The target is a DDE domain protein of the IS204/IS1001/IS1096/IS1165 transposase family from Thomasclavelia, or possibly a single domain of that protein. Its binding site is built from helices, which present a patch of hydrophobic and aromatic side chains alongside many charged ones.

Target sequence: MRLYFPKAIICIDSFHILKKITDCLNSVRKRILRRYKDSQEYKLLKYRYELLLKSGDKINDEKYFFDRTLGYTTSEAGVLECVLSINKELKMAYNLKEDYRVFNDVKENEYNEEEYLTDVLKEKIIM

The starting design is a 75-residue minibinder: SHRAALLAKYEKKLNENLTPDEQKNVLAFVKKFIASVEDAGGDSQAYVLSVLEDVVNAFIDFIKARRARKEAAAQ

Predicted structure:
């Protein structure tokens, strides 16, 4: 007899999918890195890799600092934008990671919140 | 075209497993995903499209598990 572990099943599938996406992102980064030598792009691709993995909603765009690699004052979001501008395949892989994260959040909320959204809309119409 | 054929494949798979309401968000995700991969091009296309297959299968499994929980709760 099988026990129901629906959250565990979802977590396992989400982990495997996220791992495949981040492996793709890192593979693209490493391939592109081989095209640059002793350049700003090389330093961004090699030493800013953690920005690519970080959840986009946790990227700071309010605190400014002098970035030694770029040579000017910017935010964490500004540095990330510079990294992503290096190559469109890298930007695509990053955006897919973020799109999947958002989709996965909406998947659970929408199918649990359908009744809540309907009630909010009914309340606004009546009022 | 290749984009149209790929979309038709996933539309058929989703229609065979999900109602129109159940598939709404994943169909939108599939359309955006395919467009983004084809617009970027590059050497990663085949690998990235394999991720799309995994997402679609995982979503179908998620909805079927949700149906099972609702059926069990209704007893």
């Amino acid at each position: 007899m099988r026990l129901y572990f629906p959250k565990a099943i979802i977590c396992i599938d989400s982990f495997h999918i996220l791992k495949k996406i981040t492996d793709c992102l890192n593979s693209v980064r490493k391939r592109i890195l081989r095209r640059y030598k002793d350049s700003q792009e090389y330093k961004l691709l090699k030493y800013r890799y953690e920005l690519l993995l970080k959840s986009g909603d946790k990227i700071n765009d309010e605190k400014y600092f002098f970035d030694r690699t770029l040579g000017y004052t910017t935010s964490e979001a500004g540095v990330l934008e510079c990294v992503l501008s290096i190559n469109k395949e890298l930007k695509m892989a990053y955006n897919l990671k973020e799109d999947y994260r958002v989709f996965n959040d909406v998947k659970e909320n929408e199918y649990n919140e359908e009744e809540y959204l309907t009630d909010v809309l009914k309340e606004k119409i009546i009022m | 075209s290749h984009r149209a054929a790929l979309l038709a494949k996933y539309e058929k798979k989703l229609n065979e497993n999900l109602t129109p309401d159940e598939q709404k968000n994943v169909l939108a995700f599939v359309k955006k995903f395919i467009a983004s991969v084809e617009d970027a091009g590059g050497d990663s296309q085949a690998y990235v499209l394999s991720v799309l297959e995994d997402v679609v299968n995982a979503f179908i499994d998620f909805i079927k598990a949700r149906r099972a929980r609702k059926e069990a709760a209704a007893q």

All structures and binding outcomes described here are computed, not measured.

At the start, binder helix 2 rests V26, F29 and F33 on a surface that includes target L96, Y100 and F103. Helix 3 lays Y47, V51 and V55 along target I17, K20, I21 and C24. Each mutant is made from, and compared with, the working design, meaning the best one so far.

The mutant E22M/F33L is a far poorer predicted binder than the start. Binder E22 has no steady partner, while F33 lies against target L96. The mutant cannot be placed on the target with confidence, so there are no new contacts to interpret.

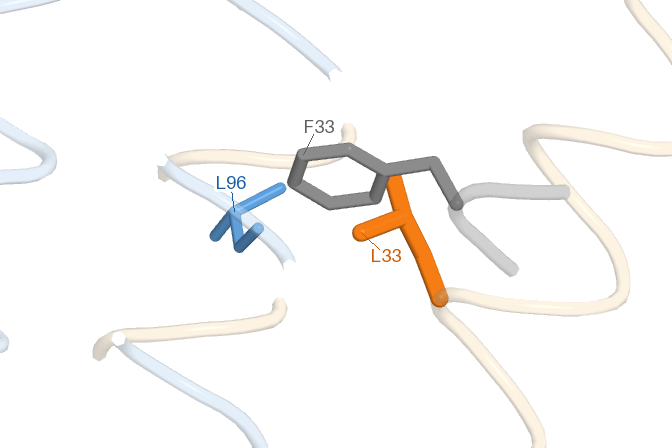
F33L near target L96, with the old side chain gray, the new one orange and the target's residue blue. Only one of the repeated predictions is pictured each time, with dashes for its possible hydrogen bonds; the text goes by what most predictions agree on, which may be fewer bonds.

With E22M alone, predicted binding is reduced. Neither side chain holds a steady target contact, so the cause is unclear, although binder D43 loses its salt bridge to target R31. The milder drop suggests that F33L adds to the damage in the double mutant.

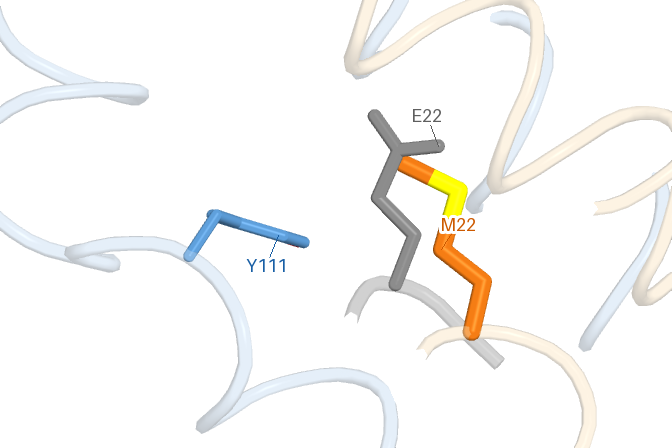
E22M, shown with target Y111.

F29L also underperforms in silico. The phenylalanine spans target D99, Y100 and F103, whereas the leucine meets target L121 in a shifted pose, and binder V26 leaves target F103. The broad ring probably helps keep helix 2 in place.

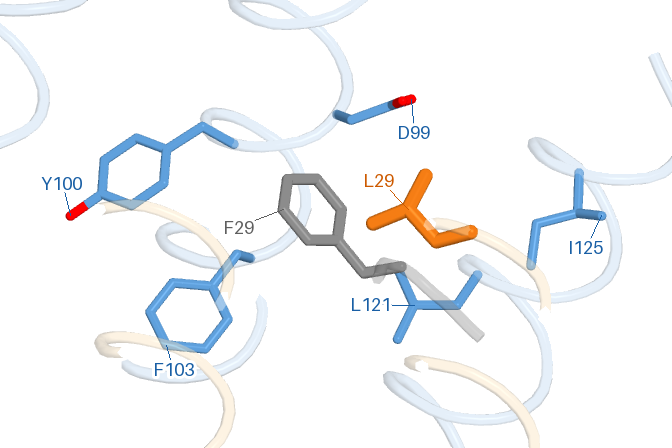
F29L with target D99, Y100, F103, L121 and I125.

Computed binding falls steeply with D21F/D54I. Binder position 21 gains a contact with target E114. I54 still touches target I17 and K20, but it cannot form the aspartate's salt bridge to K20, and the pose moves. Either change could be responsible.

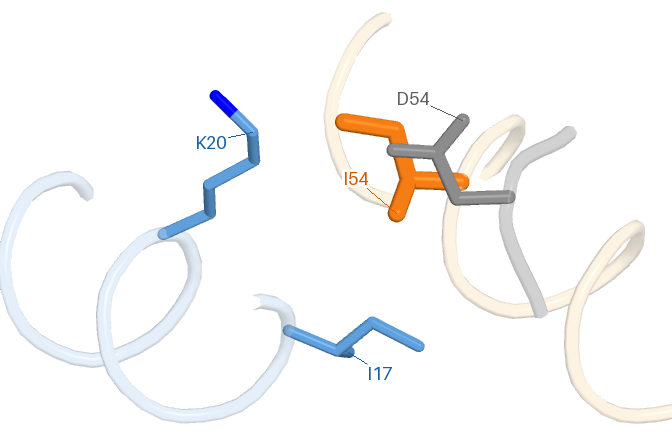
D54I beside target I17 and K20.

E22G/N25D is expected to be a weaker binder. Binder N25 hydrogen-bonds to target E110. In an altered pose, D25 pairs with target K107 but sits near the like charge of E110. That repulsion may matter, as may glycine's tendency to loosen a helix, though position 22 still has no steady partner.

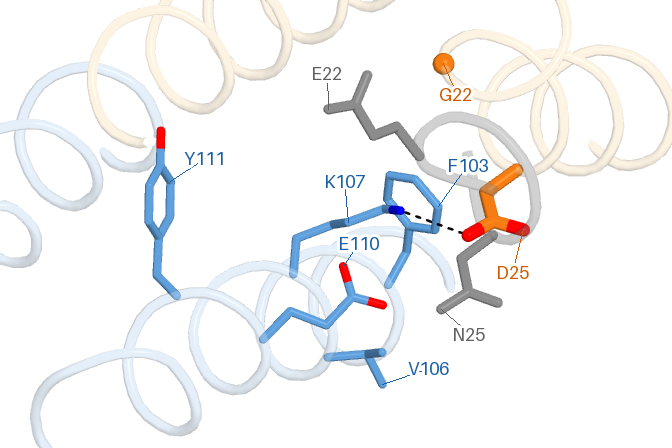
N25D and E22G with target F103, V106, K107, E110 and Y111.

E38D/L52F is a far better predicted binder and becomes the working design. Neither original residue has a steady target contact. Now D38, in the binder's loop, forms a salt bridge with target K88, and F52 reaches target L96. The binder settles differently, bringing its F33 onto target M92. Both a new charge pair and fuller hydrophobic packing are plausible gains, but their contributions cannot be separated.

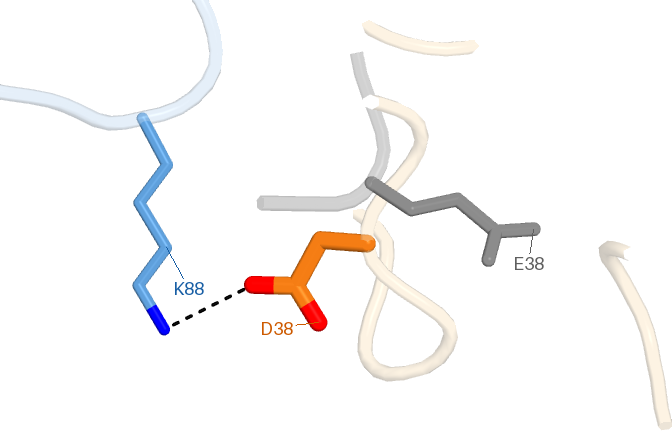
E38D beside target K88, with the old binder laid onto the new pose.

On this background, S44W lowers computed binding. The serine fits against target V28 and E89 and hydrogen-bonds to target R31. Tryptophan extends to target S27, but the hydrogen bonds at this position disappear, as does the one from binder D43 to R31. Added bulk seems a poor trade here.

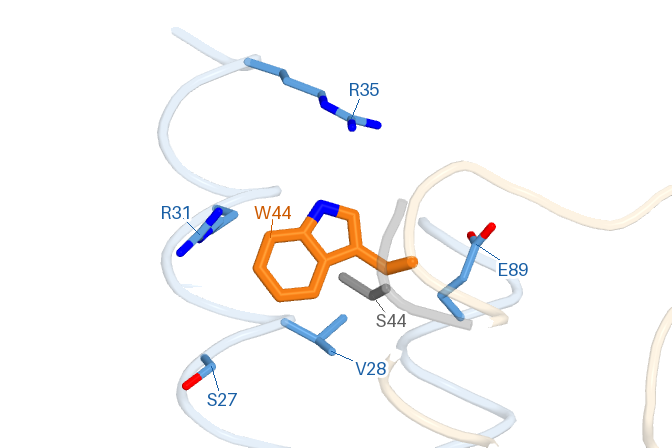
S44W among target S27, V28, R31, R35 and E89.

Predicted binding is essentially unchanged by F62M/R66H. Binder position 62 exchanges target K107 and Y111 for D13, while H66 leans on Y111, which the arginine only grazed. Gains and losses in the shifted pose may cancel, and the pair is not kept.

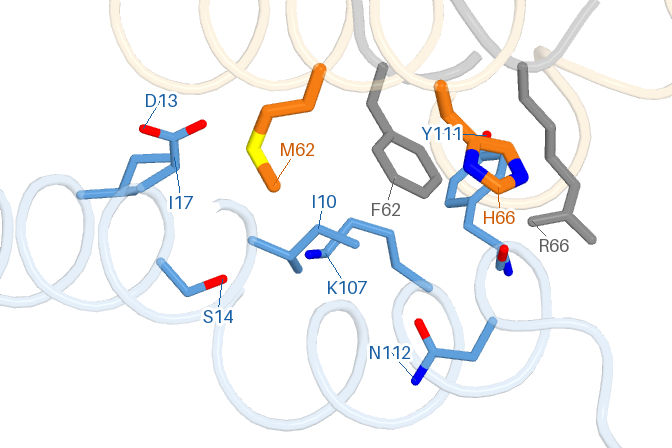
F62M and R66H with target residues including D13, K107 and Y111.

F59E outperforms the working design in silico and is carried forward. Like the phenylalanine, the glutamate lies against target Y100, F103 and K107, but it adds a hydrogen bond to Y100 and a salt bridge to K107. A carboxylate can answer both a tyrosine hydroxyl and a lysine amine, which probably outweighs the hydrogen bonds lost at binder D43 and S44.

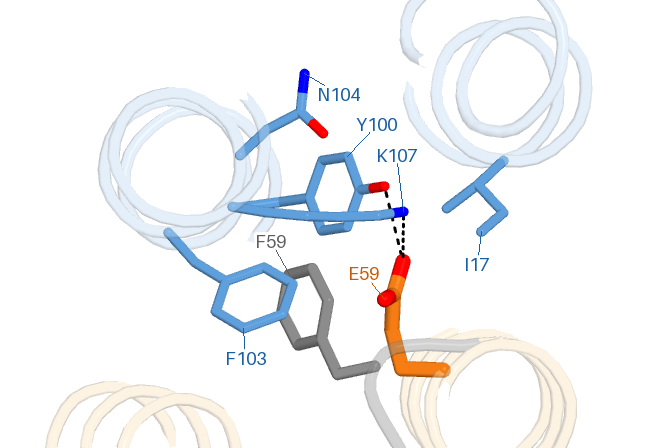
F59E among target I17, Y100, F103, N104 and K107.

V26L leaves computed binding about level. Valine and leucine both touch target F103, so the extra carbon appears to add little, and valine stays.

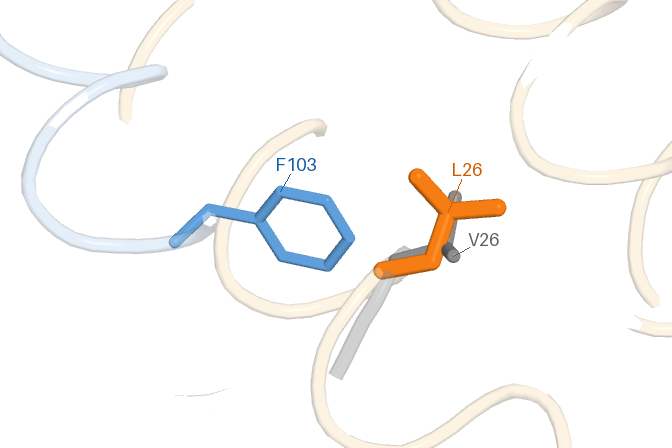
V26L beside target F103.

S44E makes no appreciable difference to predicted binding and is set aside. In the working design, the serine now simply rests on target E89, and the glutamate scarcely meets that residue. A flexible side chain can perhaps turn away from the like charge, and may be easier to accommodate than the earlier tryptophan.

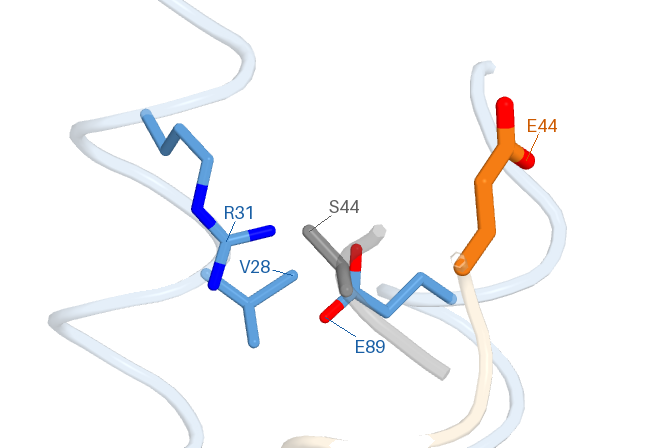
S44E with target V28, R31 and E89.

The mutant V26F/Y47F performs much like the working design in silico. Binder position 26 keeps target F103, and position 47 keeps target C24, S27 and V28. The salt bridge from binder D54 to target K20 is lost without an evident net cost, which hints that it is dispensable in this setting. Neither change is retained.

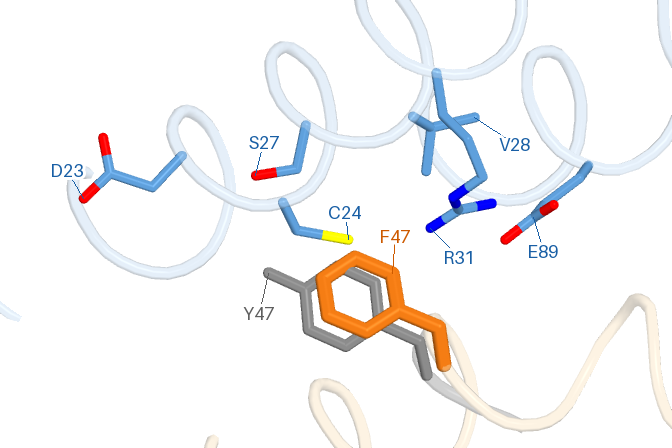
Y47F with target residues including C24, S27 and V28.

K32R/K70R is expected to bind about equally well. At binder position 32, arginine still touches target D99 but lacks the lysine's salt bridge. At position 70, either residue pairs with target E114. Both changes preserve positive charge, which may explain the tolerance, and the lysines remain.

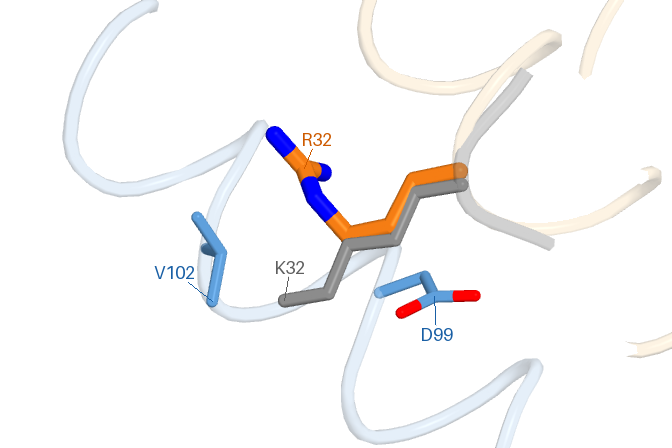
K32R near target D99 and V102.

With V37E/R66A, computed binding again holds steady. Binder E37 lies on target M92 as the valine does. A66 touches target F5, giving up the arginine's contact with target Y111 and its salt bridge to E114. Renewed hydrogen bonds from binder D43 and S44 may offset the losses. The working design stands.

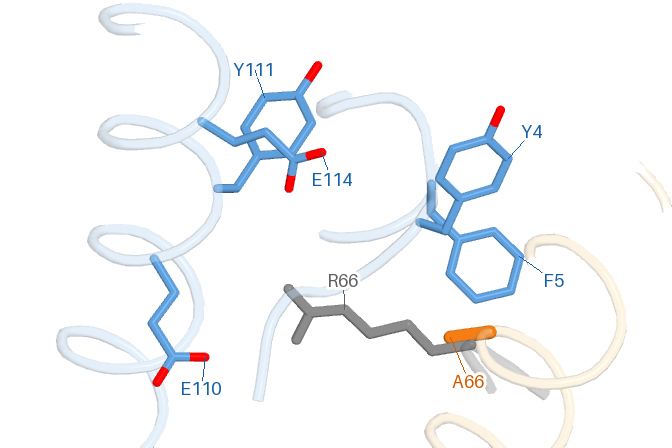
R66A with target Y4, F5, E110, Y111 and E114.

F62K is a comparable predicted binder and is not adopted. The ring contacts target I10, D13, K107 and Y111, while the lysine lies by target D13 and I17, near the like charge of K107. The contacts do not explain why this costs so little.

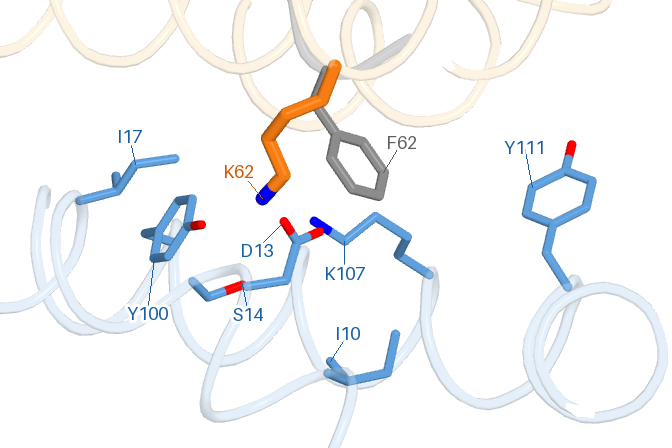
F62K among target residues including I10, D13, I17, K107 and Y111.

Predicted binding is about the same for N17F/K70R, so neither change is taken up. Binder position 17, on helix 1, makes no steady target contact before or after, and R70 reproduces the lysine's salt bridge to target E114.

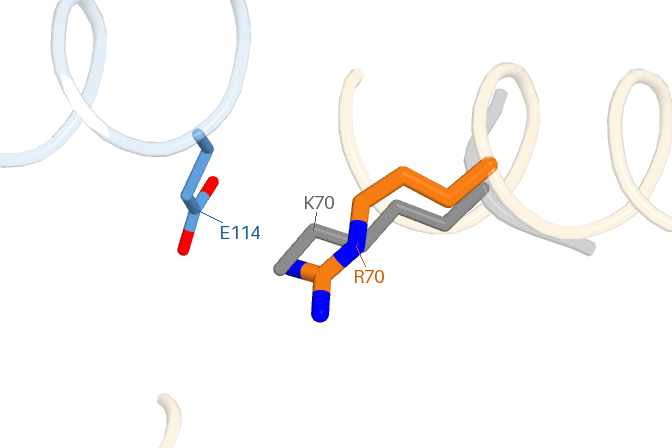
K70R beside target E114.

Y47F by itself roughly matches the working design in silico. Both rings cover target C24, S27 and V28, suggesting that the hydroxyl contributes little in this pose. The tyrosine stays.

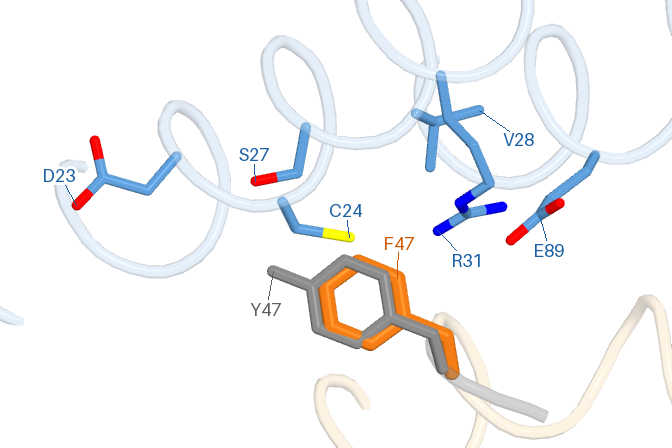
Y47F with target D23, C24, S27, V28, R31 and E89.

The best design overall is E38D/L52F/F59E, a far better predicted binder than the start, with a confidently modelled interface.

Final sequence: SHRAALLAKYEKKLNENLTPDEQKNVLAFVKKFIASVDDAGGDSQAYVLSVFEDVVNAEIDFIKARRARKEAAAQ

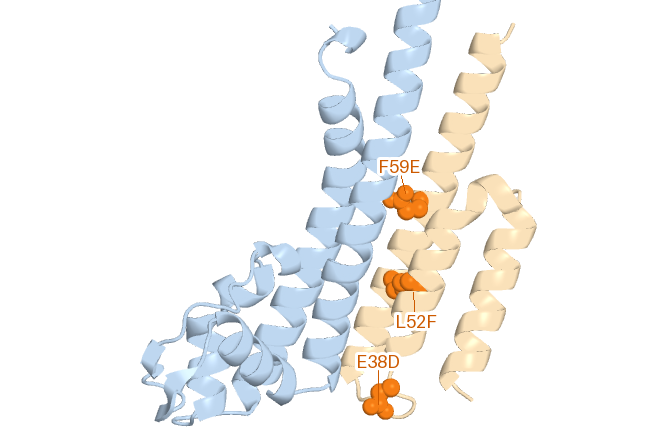
The final complex, with the target pale blue, the binder pale orange and the side chains of E38D, L52F and F59E as orange spheres.

Against this target, the predictions favor a hydrophobic center with well-placed charges around it. Binder F29, F33 and F52 supply aromatic rings to the target surface formed by M92, L96, Y100 and F103. The case for a ring is most direct at position 29, since positions 33 and 52 change only in double mutants. Beside them, binder V48, V51 and V55 cover target I17, I21 and C24, and either tyrosine or phenylalanine serves at position 47.

Among the polar contacts, the clearest preference is for glutamate at binder position 59, facing target Y100 and K107. Aspartate at 38, facing target K88, is favored in combination with F52. Binder K32, D54 and K70 also meet opposite charges, though their individual worth is untested. Positions 26 and 62 accept varied side chains with little predicted effect, as do 37 and 66 in the pairs tried.

The predictions argue against shrinking binder F29, and probably F33, to leucine, and against tryptophan at 44 or methionine at 22. They also disfavor D21F/D54I and E22G/N25D, both of which disturb existing polar contacts and shift the binder on the target.